# Side-chain changes in a nanobody designed against a GIY-YIG protein

The target was a GIY-YIG domain-containing protein from Candidatus Curtissbacteria bacterium RIFOXYA1_FULL_41_14.

Target sequence: MYHFYILRCSDNSFYCGMTTDIDKRLKEHNSNSSRGAKYLRGKTPVSIVYTEKYLDIKSAMNRELQVKKWTRAKKEALIKGELELLKKL

Starting nanobody, numbered sequentially like the target: QVQLVESGGGLVQPGGSLRLSCAASGFTFSDYYFNWYRQVPGQGLEWVTSILKSGATYYADSVKGRFTVSRDNPKSTVSLQMNSLKPEDTGVYYCMAVGQSERGNNHWGQGTQVTVSS

Modelled complex:
């Protein structure tokens, strides 16, 4: 089972990732260790604000690549479940 | 039907304490992450604390050492113990659930008002 996820960072920015274990990955990001994402250094603690579940790794990876390129407005619409607004953005 | 209902807000003097509760129904509580946010007058929505499925907790620097988040899976509740309250803590406090099972499975409560004033 694979998870696409969005984090809200301490500077109010968003970070997109993918993992098999969200709980473990959040602990890694928030530990300020080398196991967390380098981009998140100085932006912790981070909070989980959105997830999607996938059976296969390629689907989760493709979603991460797609969403990470989105504007903030699109990411916020996804997080809020405002899918009609998302289509218009 | 999914519901999150916050309670325990009120008026308290600086240095006082309040305990907020978030009662959840309509979903498998143990499968969710929980966040507390607050809407402070004149500011946007501010993250306060998170509690993971494992029970691990994280806090904003502004509340660390004063606030404690906990969850009770059998009772399907999340609690926020707020000690040493300051006027800056005044706001509407929201419980937010983040699910893992399906797309867009986030839930928000209606909020509970906390006012810290002498």
């Amino acid at each position: 089972m694979y998870h696409f996820y969005i984090l809200r960072c301490s500077d109010n920015s968003f970070y997109c990732g993918m993992t098999t274990d969200i709980d473990k990955r959040l602990k890694e990001h928030n530990s300020n260790s080398s196991r967390g994402a380098k981009y998140l250094r100085g932006k912790t603690p981070v909070s989980i604000v959105y997830t999607e579940k996938y059976l296969d790794i390629k689907s989760a990876m493709n979603r991460e690549l797609q969403v990470k390129k989105w504007t903030r407005a699109k990411k916020e619409a996804l997080i809020k479940g405002e899918l009609e607004l998302l289509k218009k953005l | 039907q999914v519901q999150l209902v916050e309670s325990g807000g009120g008026l308290v003097q600086p240095g006082g304490s309040l305990r907020l509760s978030c009662a959840a129904s309509g979903f498998t509580f143990s499968d969710y992450y929980f966040n507390w946010y607050r809407q402070v007058p004149g500011q946007g929505l501010e993250w306060v604390t998170s509690i993971l499925k494992s029970g691990a907790t994280y806090y904003a620097d502004s509340v660390k050492g004063r606030f404690t988040v906990s969850r009770d899976n059998p009772k399907s509740t999340v609690s926020l113990q707020m000690n040493s309250l300051k006027p800056e803590d005044t706001g509407v406090y929201y419980c937010m659930a983040v699910g893992q099972s399906e797309r867009g499975n986030n839930h928000w409560g209606q909020g509970t008002q906390v006012t810290v004033s002498s």

All structures and binding effects described here came from computation, not from measurement.

## 1. Positions 59 and 104

With leucine in place of Tyr59 in CDR2 and lysine in place of Gly104 in CDR3, predicted binding was weaker than for the starting design. Both residues at 59 only grazed the target's Pro45. Gly104 had made a backbone hydrogen bond to the target's Tyr50, whereas lysine rested against the target's Gly81. Losing that bond may have outweighed the added packing. The starting design remained the running best.

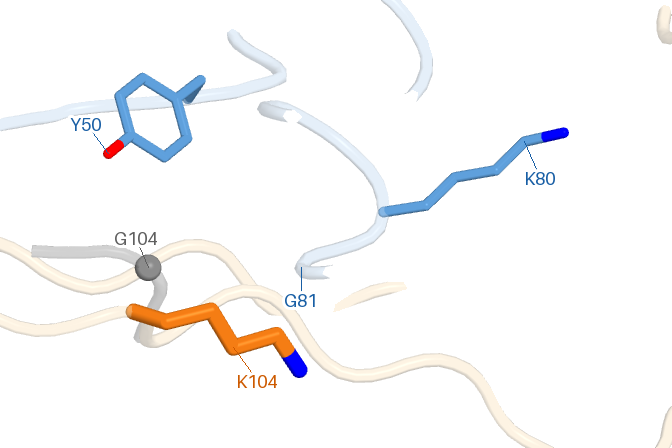
Lysine in place of Gly104 near the target's Tyr50 and Gly81, with the old side chain gray, the new one orange and target residues blue. Throughout, dashed lines are the polar contacts of just the one model drawn; some don't hold up in repeat predictions, and the text doesn't count them.

## 2. Positions 35 and 100

Phenylalanine in place of Asn35 in CDR1, with tyrosine in place of Gln100 in CDR3, was predicted to diminish binding sharply. Asn35 had hydrogen-bonded to the backbone of the target's Ile48, and Gln100 had touched the target's Ile22. The candidate had no reliable docked structure. Phenylalanine's side chain cannot replace that bond, although either change could have been responsible.

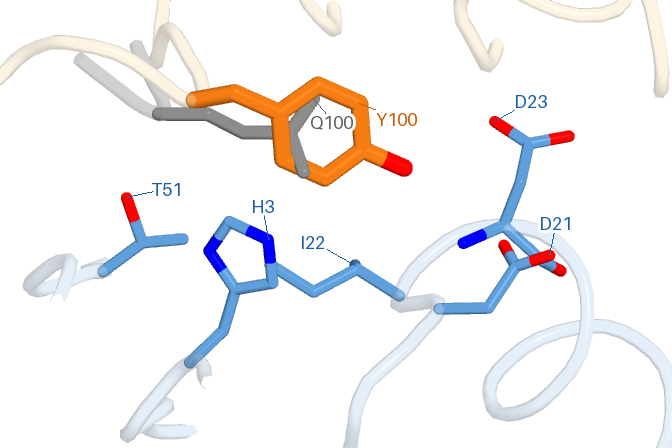
Tyrosine in place of Gln100, overlaid on the earlier pose near the target's His3, Ile22 and Thr51.

## 3. Positions 98 and 103

The modelled interface deteriorated badly with glycine in place of Val98 and serine in place of Arg103, both in CDR3. Val98 had lain against the target's strand at Ile48, Val49 and Tyr50, while Arg103 had formed a salt bridge with the target's Glu52 and a hydrogen bond to its Tyr54. No convincing complex emerged, perhaps because the smaller residues gave up both hydrophobic and polar contacts.

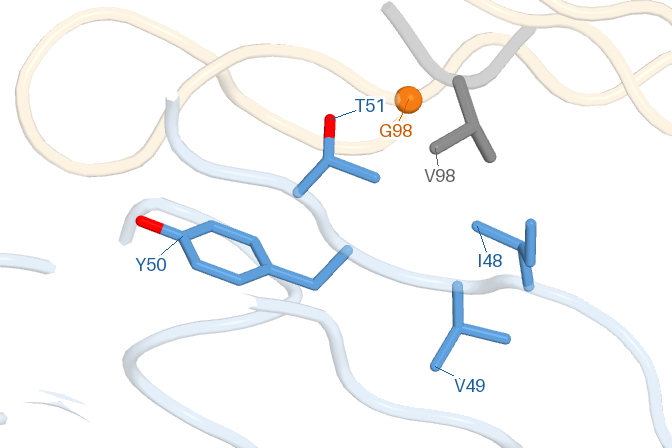
Glycine in place of Val98, beside the target's Ile48, Val49 and Tyr50.

## 4. Position 53

Leucine in place of the binder's Lys53, in CDR2, was predicted to boost binding. Either residue hydrogen-bonded to the target's Asp23 through its backbone, so that bond did not need lysine's charge. Elsewhere, the binder's Gln100 lost its packing with the target's Ile22. These contacts did not explain the gain. The candidate became the running best, carrying Leu53 forward.

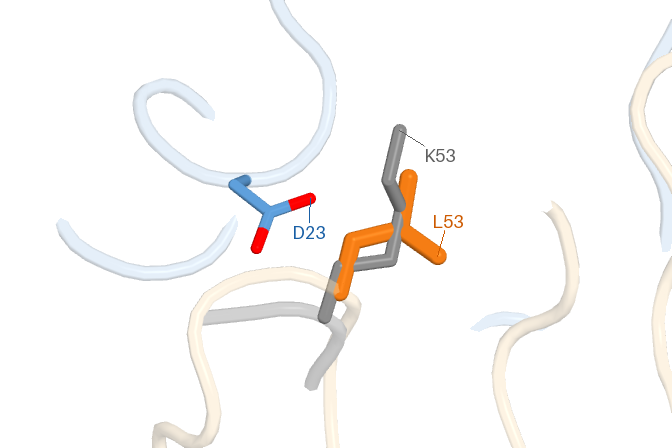
Leucine in place of the binder's Lys53, next to the target's Asp23.

## 5. Positions 33 and 53

For arginine in place of Tyr33 in CDR1 and phenylalanine in place of Leu53, the predicted effect was strongly negative. In the running best, Tyr33 covered the target's Ile22 and Ile48 and hydrogen-bonded to its Asp23, as did the backbone of Leu53. The candidate could not be placed with confidence. A charged group may have suited the two isoleucines poorly, though phenylalanine could also have contributed.

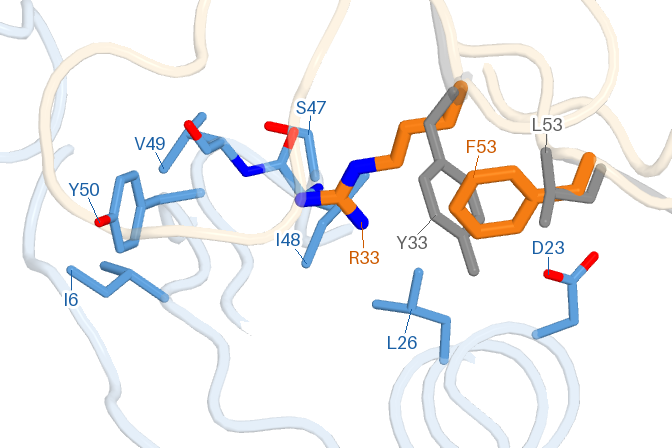
Arginine in place of Tyr33 and phenylalanine in place of Leu53, overlaid on the earlier pose near the target's Asp23, Leu26 and Ile48.

## 6. Positions 54 and 99

Predicted binding was much weaker with alanine in place of Ser54 in CDR2 and arginine in place of Gly99 in CDR3. Both positions kept their backbone hydrogen bonds, to the target's Asp23 and Thr51 respectively, but the bond from serine's hydroxyl to Asp23 disappeared. A new hydrogen bond from the binder's Tyr37 to the target's Ser47 did not compensate. The missing hydroxyl was a plausible cause, as was the loss of glycine's flexibility.

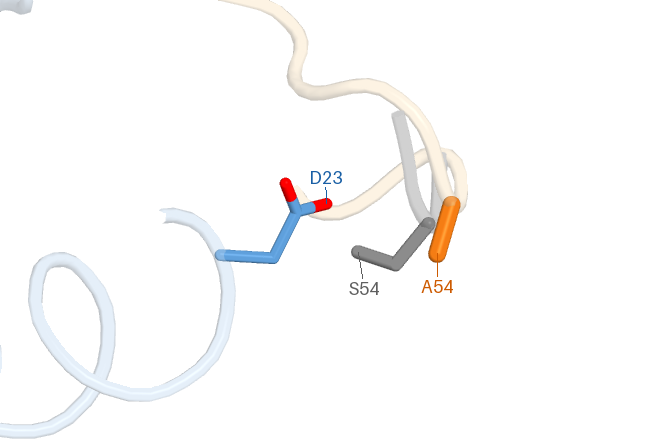
Alanine in place of Ser54, next to the target's Asp23.

## 7. Positions 100 and 102

Tyrosine in place of Gln100 and serine in place of Glu102, both in CDR3, had a negative predicted effect. Both old residues had only brushed the target. Tyrosine settled against the target's His3 and Lys53, while serine found no lasting contact. The binder's Ser101 also lost its backbone pairing with the target's Lys53, which may have cost more than the ring supplied.

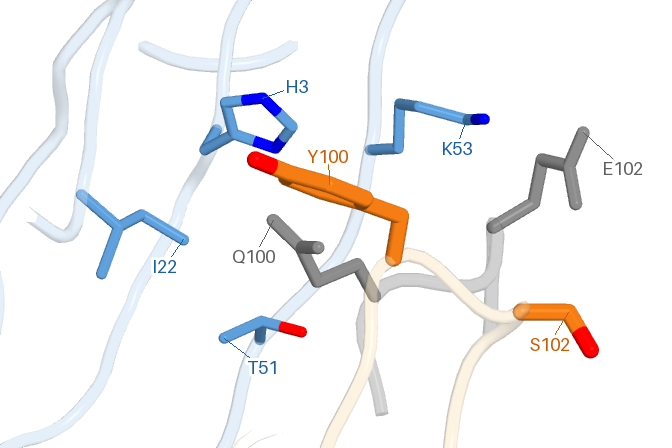
Tyrosine in place of Gln100 and serine in place of Glu102, near the target's His3, Thr51 and Lys53.

## 8. Positions 58 and 98

Proline in place of Tyr58 in CDR2, together with asparagine in place of Val98, made the modelled interface deteriorate severely. Tyr58 had leaned on the target's Asn30, and Val98 on the target's strand. No dependable binding position was found. Proline could have distorted the binder's backbone, and asparagine brought a polar amide to a largely hydrophobic contact.

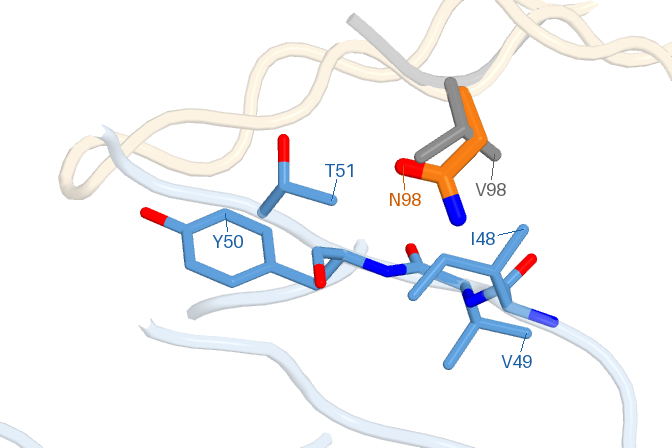
Asparagine in place of Val98, overlaid on the earlier pose beside the target's Ile48, Val49 and Tyr50.

## 9. Positions 35 and 99

Histidine in place of Asn35 and leucine in place of Gly99 were together predicted to diminish binding greatly. The old residues had hydrogen-bonded to the target's strand at Ile48 and Thr51, and the candidate's docking was uncertain. Both tested replacements of Asn35 were rings, hinting at limited room, but neither was tried alone.

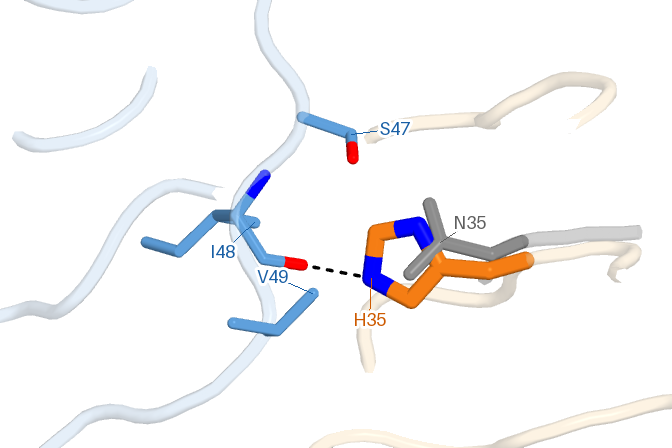
Histidine in place of Asn35, near the target's Ser47, Ile48 and Val49.

## 10. Positions 33 and 102

With asparagine in place of Tyr33 and glutamine in place of Glu102, predicted binding was far weaker. No trustworthy complex resulted. Glu102 had hardly met the target, making position 33 the likelier cause: asparagine was probably too short to cover the target's Ile22 and Ile48 while reaching its Asp23.

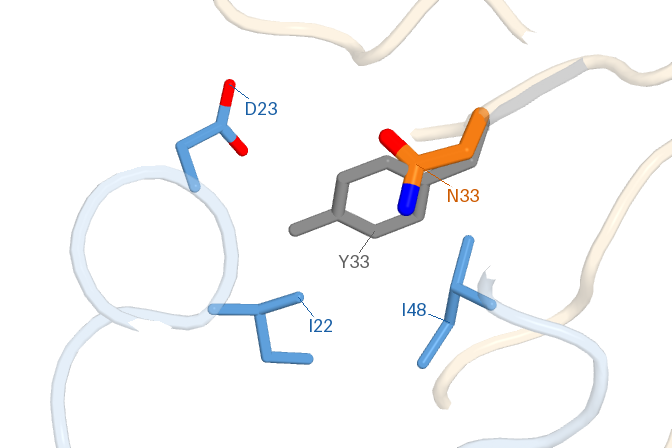
Asparagine in place of Tyr33, overlaid on the earlier pose near the target's Ile22, Asp23 and Ile48.

## 11. Positions 33 and 100

The predicted effect of phenylalanine in place of Tyr33 and serine in place of Gln100 was strongly negative. Phenylalanine kept the packing with the target's Ile22 and Ile48 but lost the hydrogen bond to its Asp23. Serine gained packing and a backbone hydrogen bond with the target's Lys53. The decline despite those gains suggested that tyrosine's hydroxyl mattered, although the two changes were not separated.

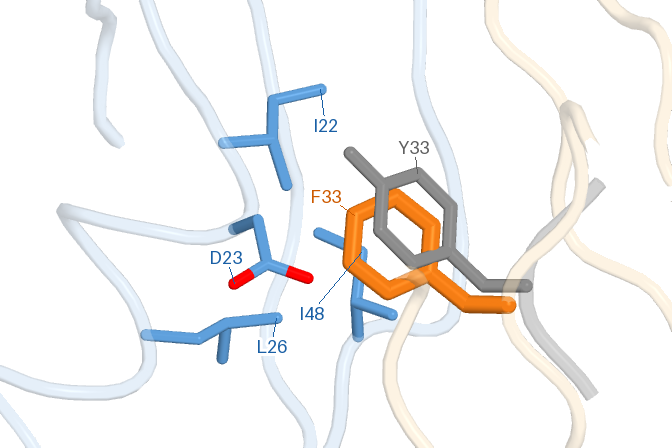
Phenylalanine in place of Tyr33, beside the target's Ile22, Asp23 and Ile48.

## 12. Position 98

Tyrosine in place of Val98 caused the modelled interface to deteriorate sharply. Valine had fitted against the target's Ile48, Val49 and Tyr50, whereas the tyrosine candidate did not dock convincingly. This single change showed that the position was sensitive. Together with the glycine and asparagine candidates, it suggested a need for a compact hydrophobic side chain.

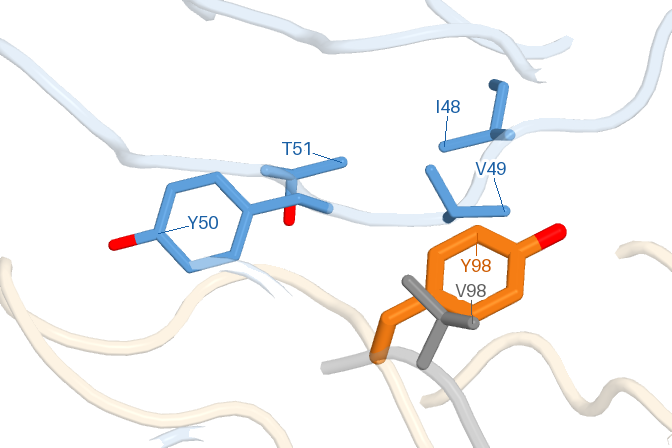
Tyrosine in place of Val98, beside the target's Ile48, Val49 and Tyr50.

## 13. Positions 52 and 54

Phenylalanine in place of Leu52 and asparagine in place of Ser54, both in CDR2, left predicted binding much weaker. Leu52 had rested on the target's helix at Asp23 and Leu26, and Ser54 had hydrogen-bonded to that aspartate. The candidate's placement was unreliable, possibly because one or both larger side chains crowded the helix.

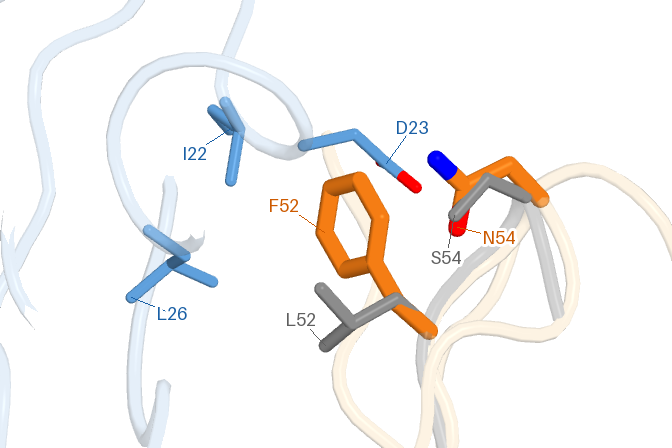
Phenylalanine in place of Leu52 and asparagine in place of Ser54, overlaid on the earlier pose near the target's Asp23 and Leu26.

## 14. Position 58

Arginine in place of Tyr58 was predicted to diminish binding substantially. Tyrosine had packed against the target's Asn30, and with arginine no credible complex formed. A flat, neutral ring probably suited this helix surface better than a flexible, charged chain.

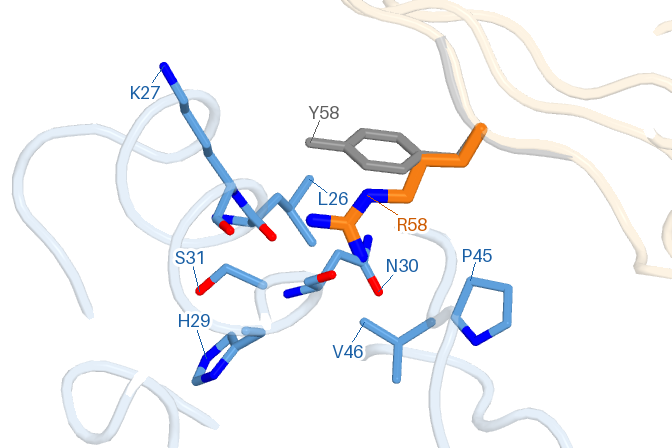
Arginine in place of Tyr58, overlaid on the earlier pose near the target's Leu26, Lys27 and Asn30.

## 15. Position 33

Arginine in place of Tyr33, this time alone, had a large negative predicted effect. The binder again lacked a reliable docked position, so this change sufficed without the phenylalanine of candidate 5. Arginine could in principle pair with the target's Asp23, but it probably could not reproduce tyrosine's combination of a well-placed hydroxyl and a ring over the target's Ile22 and Ile48.

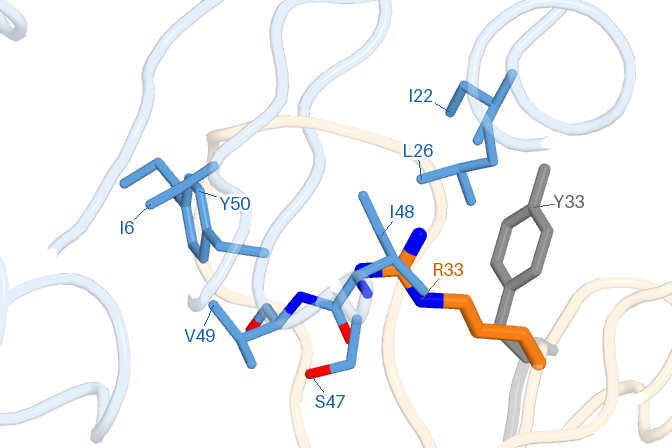
Arginine in place of Tyr33, overlaid on the earlier pose near the target's Ile22, Leu26 and Ile48.

## 16. Position 104

With leucine in place of Gly104, the modelled interface deteriorated greatly. In the running best, glycine only skimmed the target's Tyr50, Thr51 and Glu52, yet replacing it left the docking uncertain. As with lysine earlier, a side chain here may have crowded the strand or prevented a loop shape that glycine allowed.

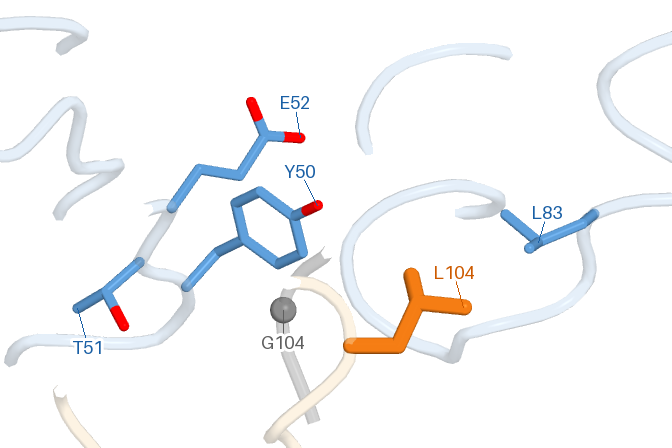
Leucine in place of Gly104, near the target's Tyr50, Thr51 and Glu52.

## 17. Positions 102 and 103

Predicted binding was stronger with glycine in place of Glu102 and proline in place of Arg103. Both old residues made only slight contact in the running best, where Arg103 no longer had its original salt bridge. Glycine paired backbone to backbone with the target's Thr51, and proline nestled against the target's Tyr50, Leu78 and Leu83.

Nearby, the binder's Gln100 gained a backbone pairing with the target's Lys53, while Gly99 and Ser101 lost their hydrogen bonds and Met96 lost its packing. Flexible glycine beside rigid proline plausibly reshaped CDR3 to reach the hydrophobic patch. Both changes passed into the new running best.

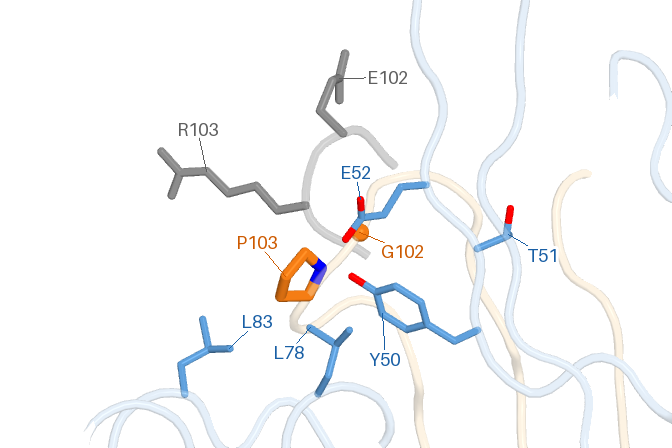
Glycine in place of Glu102 and proline in place of Arg103 near the target's Tyr50, Thr51, Leu78 and Leu83, with the old binder overlaid on the new pose.

## 18. Positions 52 and 101

The modelled interface improved with methionine in place of Leu52 in CDR2 and asparagine in place of Ser101 in CDR3. Methionine kept leucine's contacts with the target's Asp23 and Leu26 and also reached its Ile48, while the binder's Tyr58 gained packing with Leu26. Asparagine, like serine, made only glancing contact. Methionine's long, flexible chain was thus the likelier contributor, though it was not tested alone. Both changes were kept.

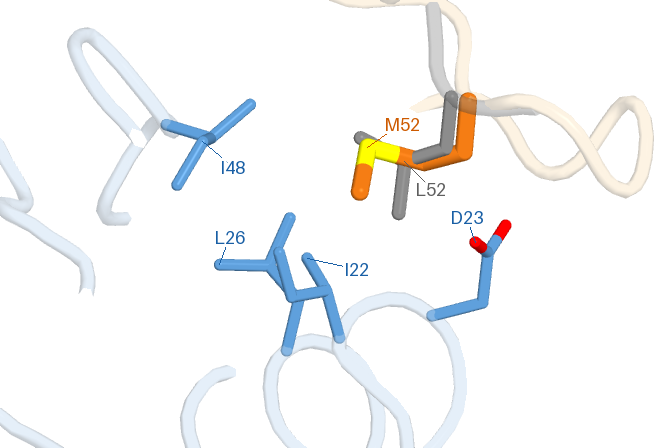
Methionine in place of Leu52, among the target's Asp23, Leu26 and Ile48.

## What the predictions favored

Candidate 18 was the best overall, carrying Met52, Leu53, Asn101, Gly102 and Pro103. Its interface was modelled with confidence, and its predicted binding was far stronger than that of the starting design.

Final sequence: QVQLVESGGGLVQPGGSLRLSCAASGFTFSDYYFNWYRQVPGQGLEWVTSIMLSGATYYADSVKGRFTVSRDNPKSTVSLQMNSLKPEDTGVYYCMAVGQNGPGNNHWGQGTQVTVSS

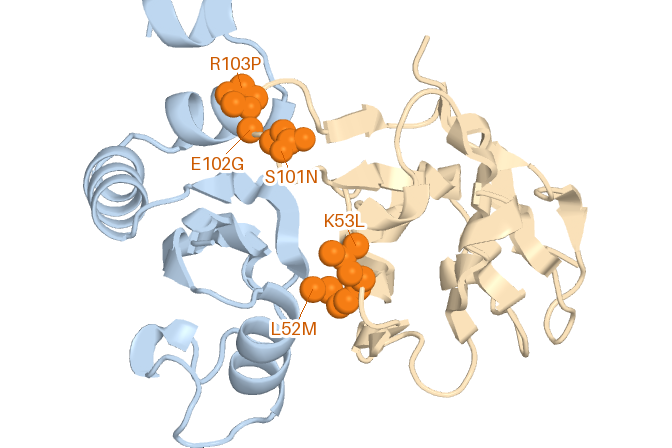
The final complex, with the target pale blue, the binder pale orange and side chains that differ from the start as orange spheres.

At the target's helix, the predictions favored hydrophobic cover of Ile22 and Leu26, with hydrogen bonds to Asp23. The binder supplied these through the ring and hydroxyl of Tyr33, a flexible aliphatic chain at 52, the backbone of Leu53, a small hydroxyl side chain at 54 and an aromatic ring at 58.

Along the target's strand, they favored compact Val98 and backbone pairing from positions 100 and 102. The binder's Asn35 and Asn106 offered amides to the target's backbone, and its framework Trp47 covered the target's Pro45 and Ser47. The target's patch of Tyr50, Leu78 and Leu83 suited proline at binder position 103, preceded by glycine.

The clearest changes to avoid, each predicted to diminish binding on its own, were arginine at 33 or 58, tyrosine at 98 and leucine at 104. Paired changes also argued, less firmly, against rings at 35, replacing Gly99, and removing the hydroxyls at 33 and 54 that met the target's Asp23.